# Designing a minibinder for a Brevundimonas barstar family protein

The surface this binder covers belongs to a barstar family protein from Brevundimonas. It consists of a loop bearing a tryptophan, a helix bearing an aspartate, and a second loop offering backbone groups and an isoleucine. No experiment stands behind what follows: structures and binding outcomes alike are computed.

Target sequence: MEIVLDGREWQTEAEFIEAVLAGVDAPPWHGRNYNALRDSFVTGSINGIEAPYDFTIRMPLDPSPEVADAVRYFVARISDWREEGAPLSVRLD

Starting binder, 92 residues: NKEEKLKKLEKKLMKLVREIMSEHFEKDGKFTDSTKKEIIEEFKARAKKVEEELKLEEEGSEKSKKVIKKVIKILKRRLRVANNDDNKDDNQ

Backbone model:
Amino acid sequence: MEIVLDGREWQTEAEFIEAVLAGVDAPPWHGRNYNALRDSFVTGSINGIEAPYDFTIRMPLDPSPEVADAVRYFVARISDWREEGAPLSVRLD
Amino acid sequence: NKEEKLKKLEKKLMKLVREIMSEHFEKDGKFTDSTKKEIIEEFKARAKKVEEELKLEEEGSEKSKKVIKKVIKILKRRLRVANNDDNKDDNQ
């Protein structure tokens, strides 16, 4: 499923992470950490939208270093999990 | 067949984890040590009923017990990484 994340108004890492969770329809108890993200994206049976996830990230025009770093870290983790066989992809638009 | 029943068991148990966690979180707004214990015990009780409904208890119940133990480990992990107020155990 394609999940488009519109980041034009992102100012913080937390705003990016909340957009990710909203995009997959995560439950309110979902942890805001990468151990929780791996569990929900790879093990599954947590979010309202199940994998496969194909993320399309639309960056702010002039992203803060915090947002840029957060997105870069997320992209790297998705790539790692994909190499492990998870049905995940991400591209920057 | 028995492999189909085991797959169905796992699927039902994974859904049950999500349901129990959501029900308790909606009530309490967080997972305390005591509510985590309650959630685990509730899961065990309801998981046994699902196992019985699928008629997996009798012969070779060892495989269904392995599935239940696997999902208990997943439940415990999910409770550990879930969103908790004032929890000093962070992102790793």

At the start, binder helix 1 lies against target Pro28, Trp29, Ser45 and Ile46, while helix 3 meets target Asn33, Ala36 and Asp39 and is followed by a polar tail. Every replacement is in the binder. Each mutant is built on and compared with the reference, the best design so far.

1. The binder is changed by S22R, V81L and A82L, and predicted binding is impaired. In helix 1, Ser22 hydrogen-bonds to target Trp29. In helix 3, Val81 rests on target Ala36, and Ala82 grazes target Trp29 and Gly31. The mutant cannot be placed reliably, so crowding by the three larger side chains is only a guess.

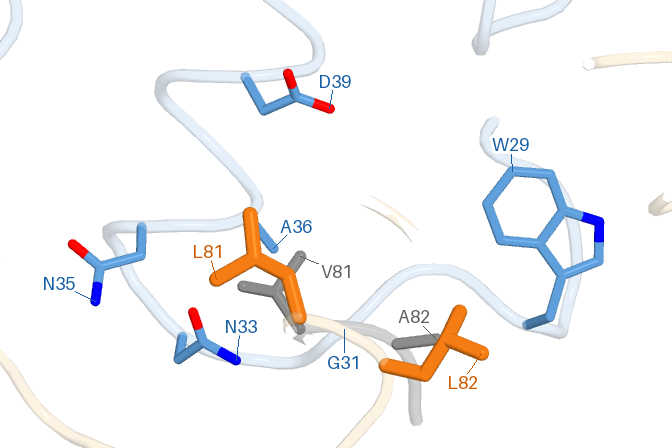
V81L and A82L near target Trp29, Gly31 and Ala36, with old side chains gray, new ones orange and target residues blue. Each close-up shows one of several predicted models, with close polar atoms joined by dashes; some don't hold up in repeat predictions, and the text doesn't count them.

2. Applied to the reference, F25Y, A82V and N91E are predicted to disfavor binding. Phe25 of helix 1 lies against target Pro28 and Trp29, while Asn91 in the tail has no steady partner. Again the placement is uncertain. Both mutants so far enlarge Ala82, which may have little room.

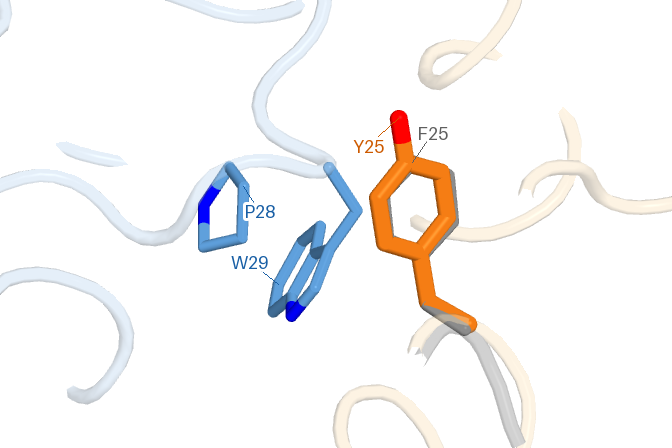
F25Y beside target Pro28 and Trp29.

3. With R18K, F25Y and V81N, binding is predicted to be far tighter. In helix 1, Lys18 keeps the arginine's contact with target Ile46 and adds a hydrogen bond to its backbone, while Tyr25 covers the same residues as phenylalanine. Asn81 retains the backbone hydrogen bond to target Asn33 and now touches target Asn35 as well as Ala36. A small amide plausibly suits this polar patch, though the three replacements share the credit. This mutant becomes the reference.

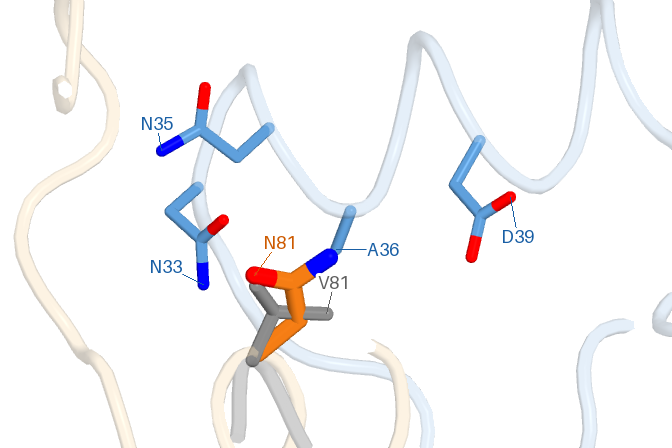
V81N among target Asn33, Asn35, Ala36 and Asp39.

4. M21Q, A82F and Q92M yield a binder expected to grip much less firmly. In the reference, Met21 of helix 1 and Ala82 both touch target Trp29, and the terminal Gln92 brushes target Asn35. No dependable arrangement emerges for the mutant. Added polarity and bulk around the tryptophan are possible causes.

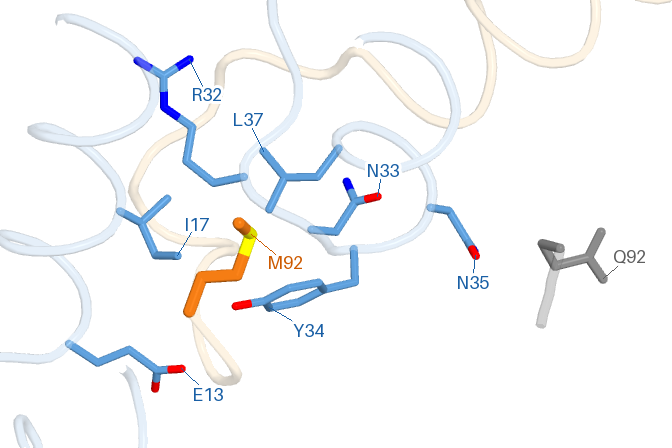
Q92M near target Asn33, Tyr34 and Asn35, with the mutant laid onto the earlier design's pose.

5. Predicted affinity following M21I, R78G and D89N turns out much lower. Arg78 of helix 3 forms a salt bridge with target Asp39, lies against Ile46 and hydrogen-bonds to the backbone of Gly44 and Ser45. Glycine does none of this. The binder shifts, and Lys18 loses its hydrogen bond. Ile21 still meets target Trp29 and position 89 stays free, making the missing arginine the likeliest cause.

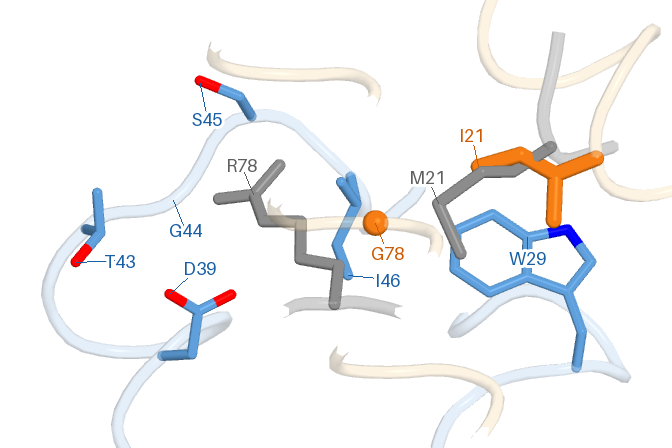
R78G and M21I near target Trp29, Asp39 and Ile46.

6. Following M21L, N81Y and N87H, the modelled complex shows impaired binding. Leu21 stays on target Trp29, and Tyr81 extends its reach to target Asp39. In the tail, His87 trades the asparagine's hydrogen bond to target Glu13 for packing around that residue and a backbone bond to target Tyr34. The added contacts do not explain the decline.

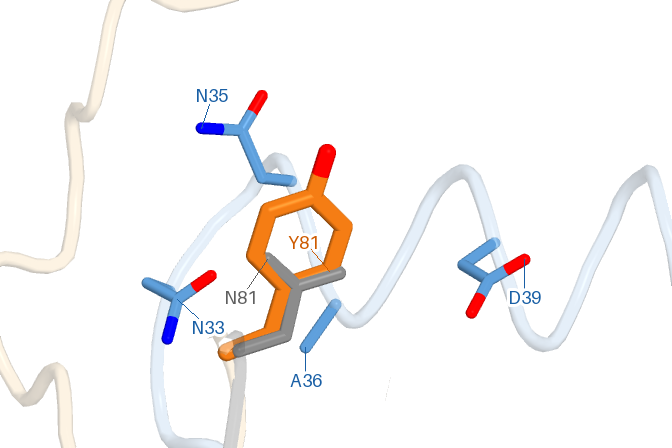
N81Y beside target Asn35, Ala36 and Asp39.

7. The binder is changed by S22T, N87P and K88Y, and predicted binding is enhanced. Thr22 preserves the hydrogen bond to target Trp29. Pro87 gives up the bond to target Glu13 and pairs its backbone with target Tyr34. Lys88 has a salt bridge with Glu13 and touches target Tyr73; Tyr88 instead hydrogen-bonds to Glu13 and nestles against it and both tyrosines. The backbone of binder Asp89 also bonds to target Asn35. A stiffening proline and a ring carrying a hydroxyl may together settle the tail. All three carry forward into the new reference.

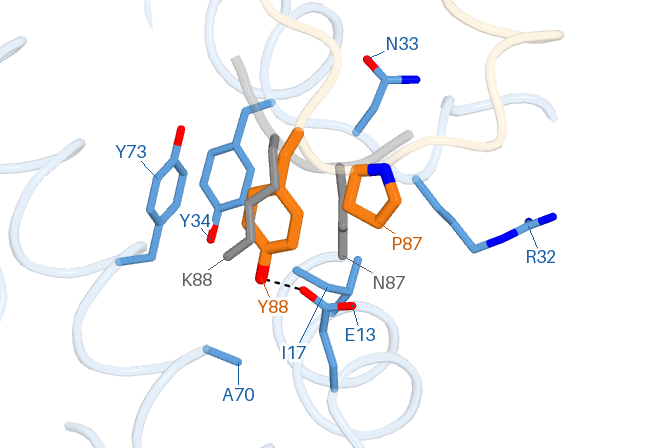
K88Y and N87P near target Glu13, Tyr34 and Tyr73.

8. Applied to the reference, T22I, Y88T and D90N strongly disfavor predicted binding. Ile22 has no hydroxyl for target Trp29 and leans on Pro28 instead. The short Thr88 keeps only target Tyr73, while position 90 still just grazes target Asn35. Two separate hydrogen bonds disappear, and either loss could matter.

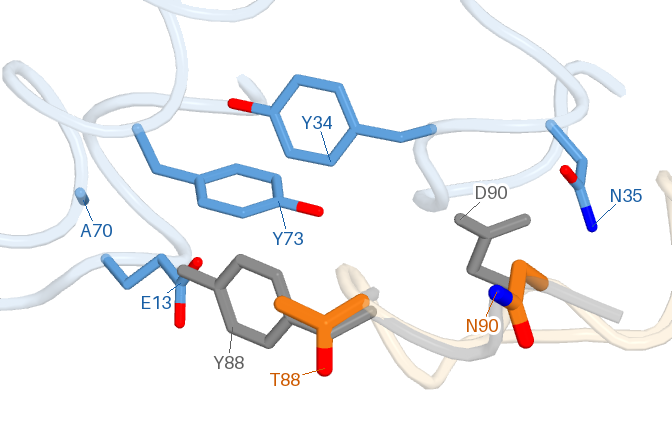
Y88T and D90N near target Glu13, Tyr34, Asn35 and Tyr73.

9. With K18Y, N81F and Y88W, predicted binding is looser. Tyr18 leaves target Ile46 for Pro27, giving up a hydrogen bond. Phe81 reaches target Asp39, as tyrosine does. Trp88 keeps target Glu13 and Tyr73 but loses Tyr34, as does binder Pro87. A new bond from binder Asp90 to Tyr73 apparently does not compensate.

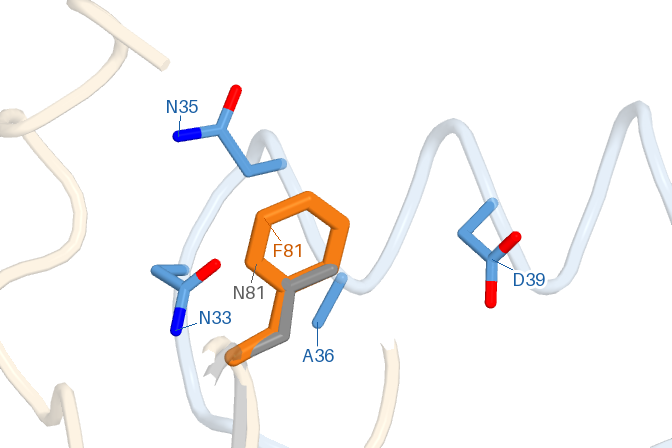
N81F among target Asn33, Asn35, Ala36 and Asp39.

10. Y25I, N81F and P87K yield a binder modelled to hold on far less firmly. Ile25 touches target Trp29 but no longer Pro28, and Phe81 again reaches target Asp39. Lys87 gains a salt bridge with target Glu13, while binder Tyr88 loses its packing against Glu13 and Tyr34. The new charge pair may come at its neighbor's expense.

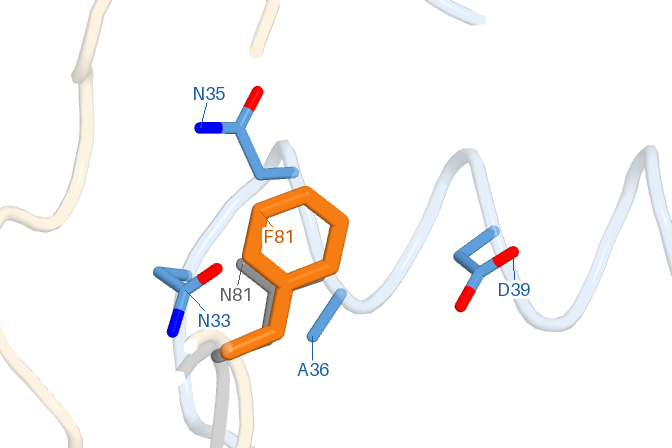
N81F beside target Ala36 and Asp39.

11. Computed affinity following R78K, A82D and N84K is much lower. Lys78 keeps the salt bridge with target Asp39 but drops the backbone bonds to Gly44 and Ser45, suggesting that charge alone cannot replace arginine's branched array of hydrogen-bond donors. Asp82 presses a carboxylate against target Trp29, His30 and Gly31, which may also be costly. In the tail, Lys84 holds target Asn33 as asparagine does.

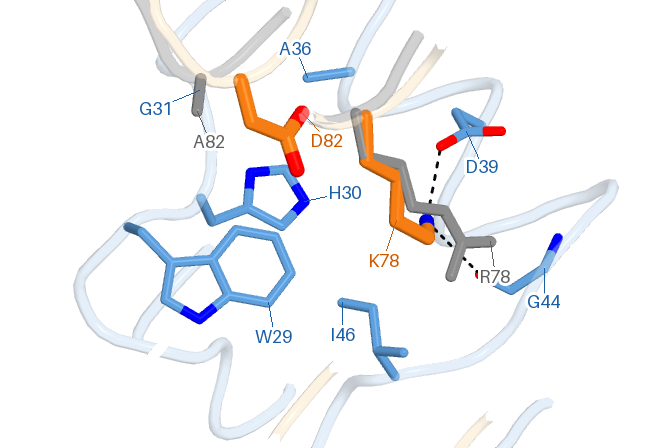
R78K and A82D near target Trp29, Gly31, Asp39 and Gly44.

12. Following M14L, S64A and D85P, the complex shows improved predicted binding. Leu14 of helix 1 rests on target Ser45, just as methionine does. Positions 64 in helix 3 and 85 in the tail have no steady partners before or after, though binder Gln92 gains a hydrogen bond to target Asn35. The contacts explain little; alanine may steady the helix and proline the tail. This mutant is now the reference.

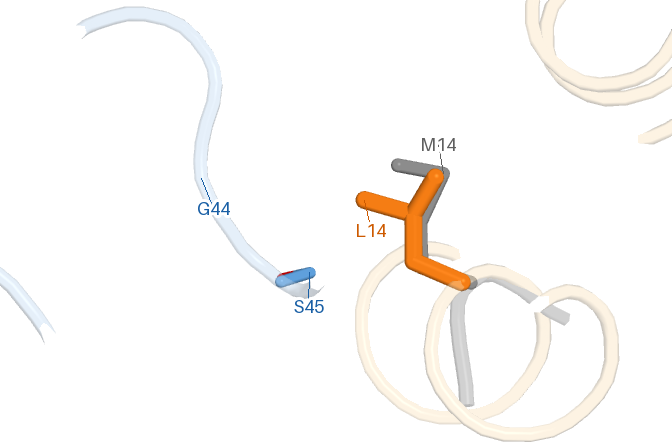
M14L beside target Gly44 and Ser45.

13. The binder is changed by Y25W, R78E and Y88E, and a large impairment of binding is predicted. Trp25 keeps target Pro28 and Trp29. Glu78 abandons the arginine's network and touches only Trp29, Glu88 has no steady partner, and binder Leu14 and Lys18 lose their holds on target Ser45 and Ile46. Repulsion from target Asp39 and Glu13 is a reasonable inference.

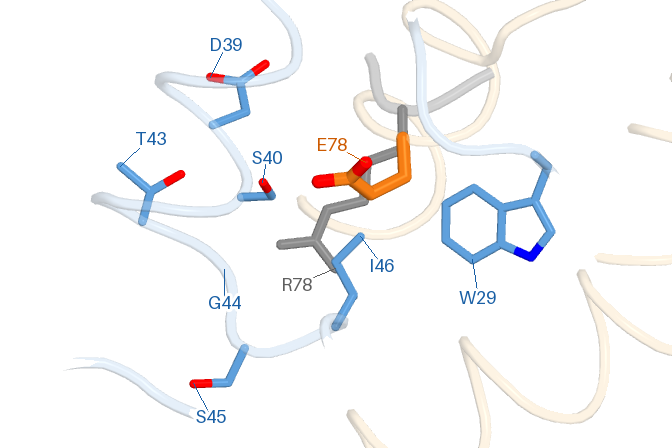
R78E near target Trp29, Asp39 and Ile46.

14. Applied to the reference, R78S, D89L and D90H are expected to disfavor binding heavily. Ser78 touches only target Trp29, and the binder shifts, as it does with glycine here. Leu89 exchanges a backbone bond to target Asn35 for packing with Glu13, Ile17 and Tyr34, while His90 moves from brushing Asn35 to brushing Glu13. The new tail contacts seem a poor substitute for the arginine.

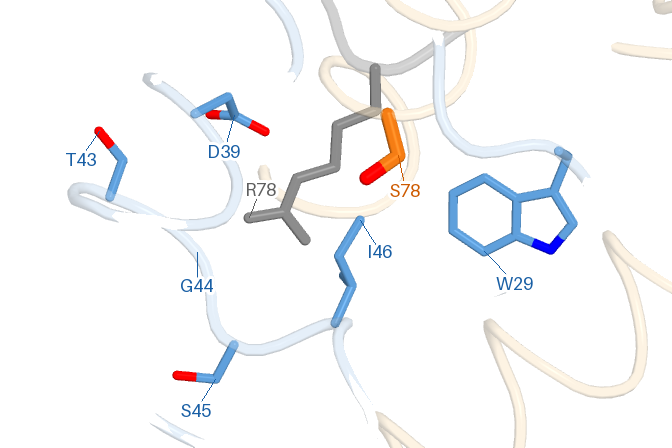
R78S near target Trp29, Asp39, Gly44 and Ser45.

15. With L14Y, R78F and D86L, modelled binding is looser. Phe78 loses the arginine's polar bonds but spreads over target Trp29, Asp39, Ser40 and Ile46. Tyr14 leaves target Ser45 and hydrogen-bonds to the backbone of Thr43. In the tail, Leu86 goes from the aspartate's glancing contact with target Asn33 to engaging Glu13, Ile17, Arg32 and Asn33. These gains may explain why the decline is milder than in the other mutants lacking Arg78.

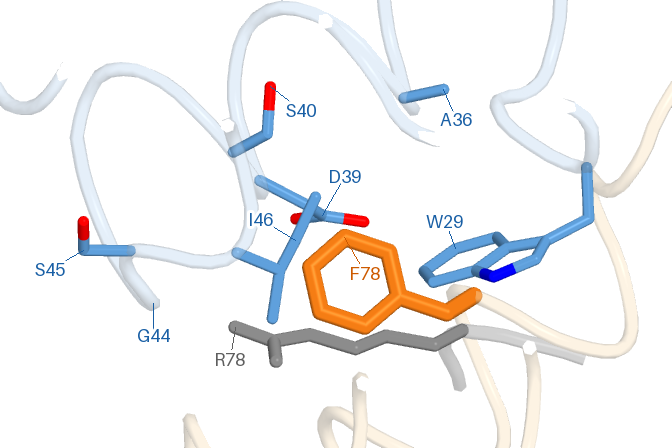
R78F among target Trp29, Asp39, Ser40 and Ile46.

16. Y25R, A82I and Y88R yield a binder with a far weaker predicted grip. Arg25 and Ile82 keep their predecessors' partners. Arg88 forms salt bridges with target Glu13 and Asp69 and still touches Tyr34 and Tyr73. Elsewhere, binder Arg78 loses its bond to target Ser45, and binder Asn91 and Gln92 lose theirs to target Asn35. Extra bulk at position 82 may disturb the fit, but no replacement is isolated.

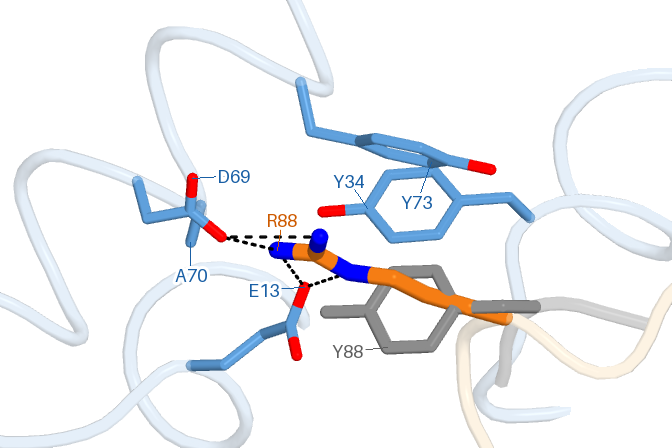
Y88R among target Glu13, Tyr34, Asp69 and Tyr73.

17. Affinity following T22Y, D86L and Y88L is computed to be much lower. Tyr22 lies against target Pro27 and Trp29 without the threonine's hydrogen bond. Leu86 meets only target Arg32 this time, and Leu88 finds no steady partner. Binder Lys18, Pro87 and Asn91 also lose hydrogen bonds. Hydrophobicity alone seems insufficient at position 88.

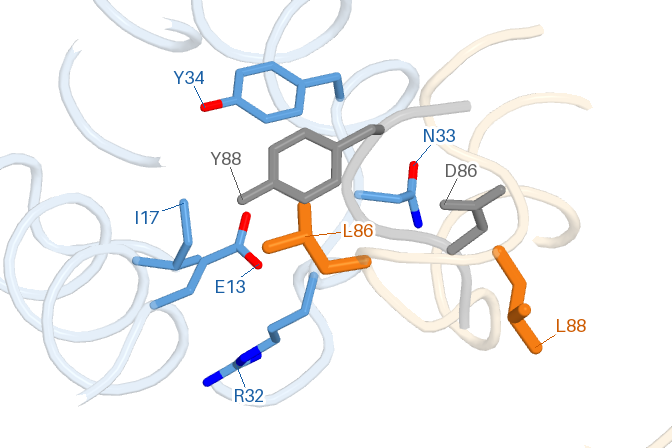
Y88L and D86L near target Glu13, Arg32 and Tyr34, with the old binder laid onto the new pose.

18. Following M21Q, Y25F and F31M, the modelled complex shows greatly impaired binding. Gln21 and Phe25 keep their partners, but Met31, in the loop after helix 1, loses the phenylalanine's contact with target Trp29. Binder Gln92 also loses its bond to target Asn35. The tryptophan probably prefers a fuller, less polar enclosure.

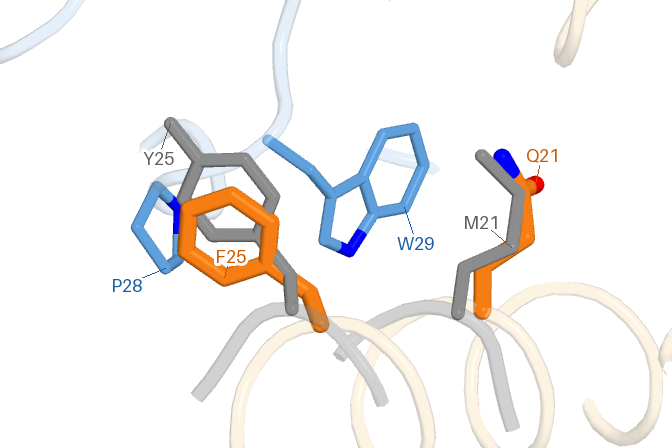
Y25F and M21Q beside target Pro28 and Trp29.

The best design overall is mutant 12, which has a confidently modelled interface and is predicted to bind far better than the start. It carries M14L, R18K, S22T, F25Y, S64A, V81N, D85P, N87P and K88Y.

Final binder: NKEEKLKKLEKKLLKLVKEIMTEHYEKDGKFTDSTKKEIIEEFKARAKKVEEELKLEEEGSEKAKKVIKKVIKILKRRLRNANNPDPYDDNQ

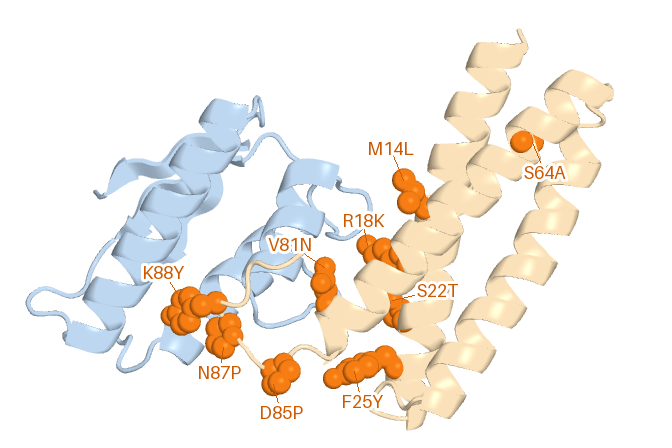
The final complex, with the target pale blue, the binder pale orange and side chains that differ from the start as orange spheres.

Because replacements always come in threes, preferences at single positions are inferences. The predictions favor a binder that holds three parts of this target. Around target Trp29, they favor methionine at binder position 21, aromatic rings at 25 and 31, a small hydroxyl side chain at 22 and alanine at 82. At target Asp39 and the Gly44–Ile46 loop, they favor arginine at 78, supported by the salt bridge of Arg77, the backbone-bonding Lys18 and the nonpolar Leu14. Along target Glu13, Asn33 to Ala36 and Tyr73, they favor a compact asparagine at 81, tyrosine at 88, and a tail with prolines at 85 and 87 that bonds through its backbone.

The predictions argue against replacing Arg78, enlarging Ala82, putting an aromatic ring at 81, losing the hydrogen bond at 22, or placing acids opposite target Asp39 and Glu13. They also caution against trading established hydrogen bonds for extra packing or a new salt bridge.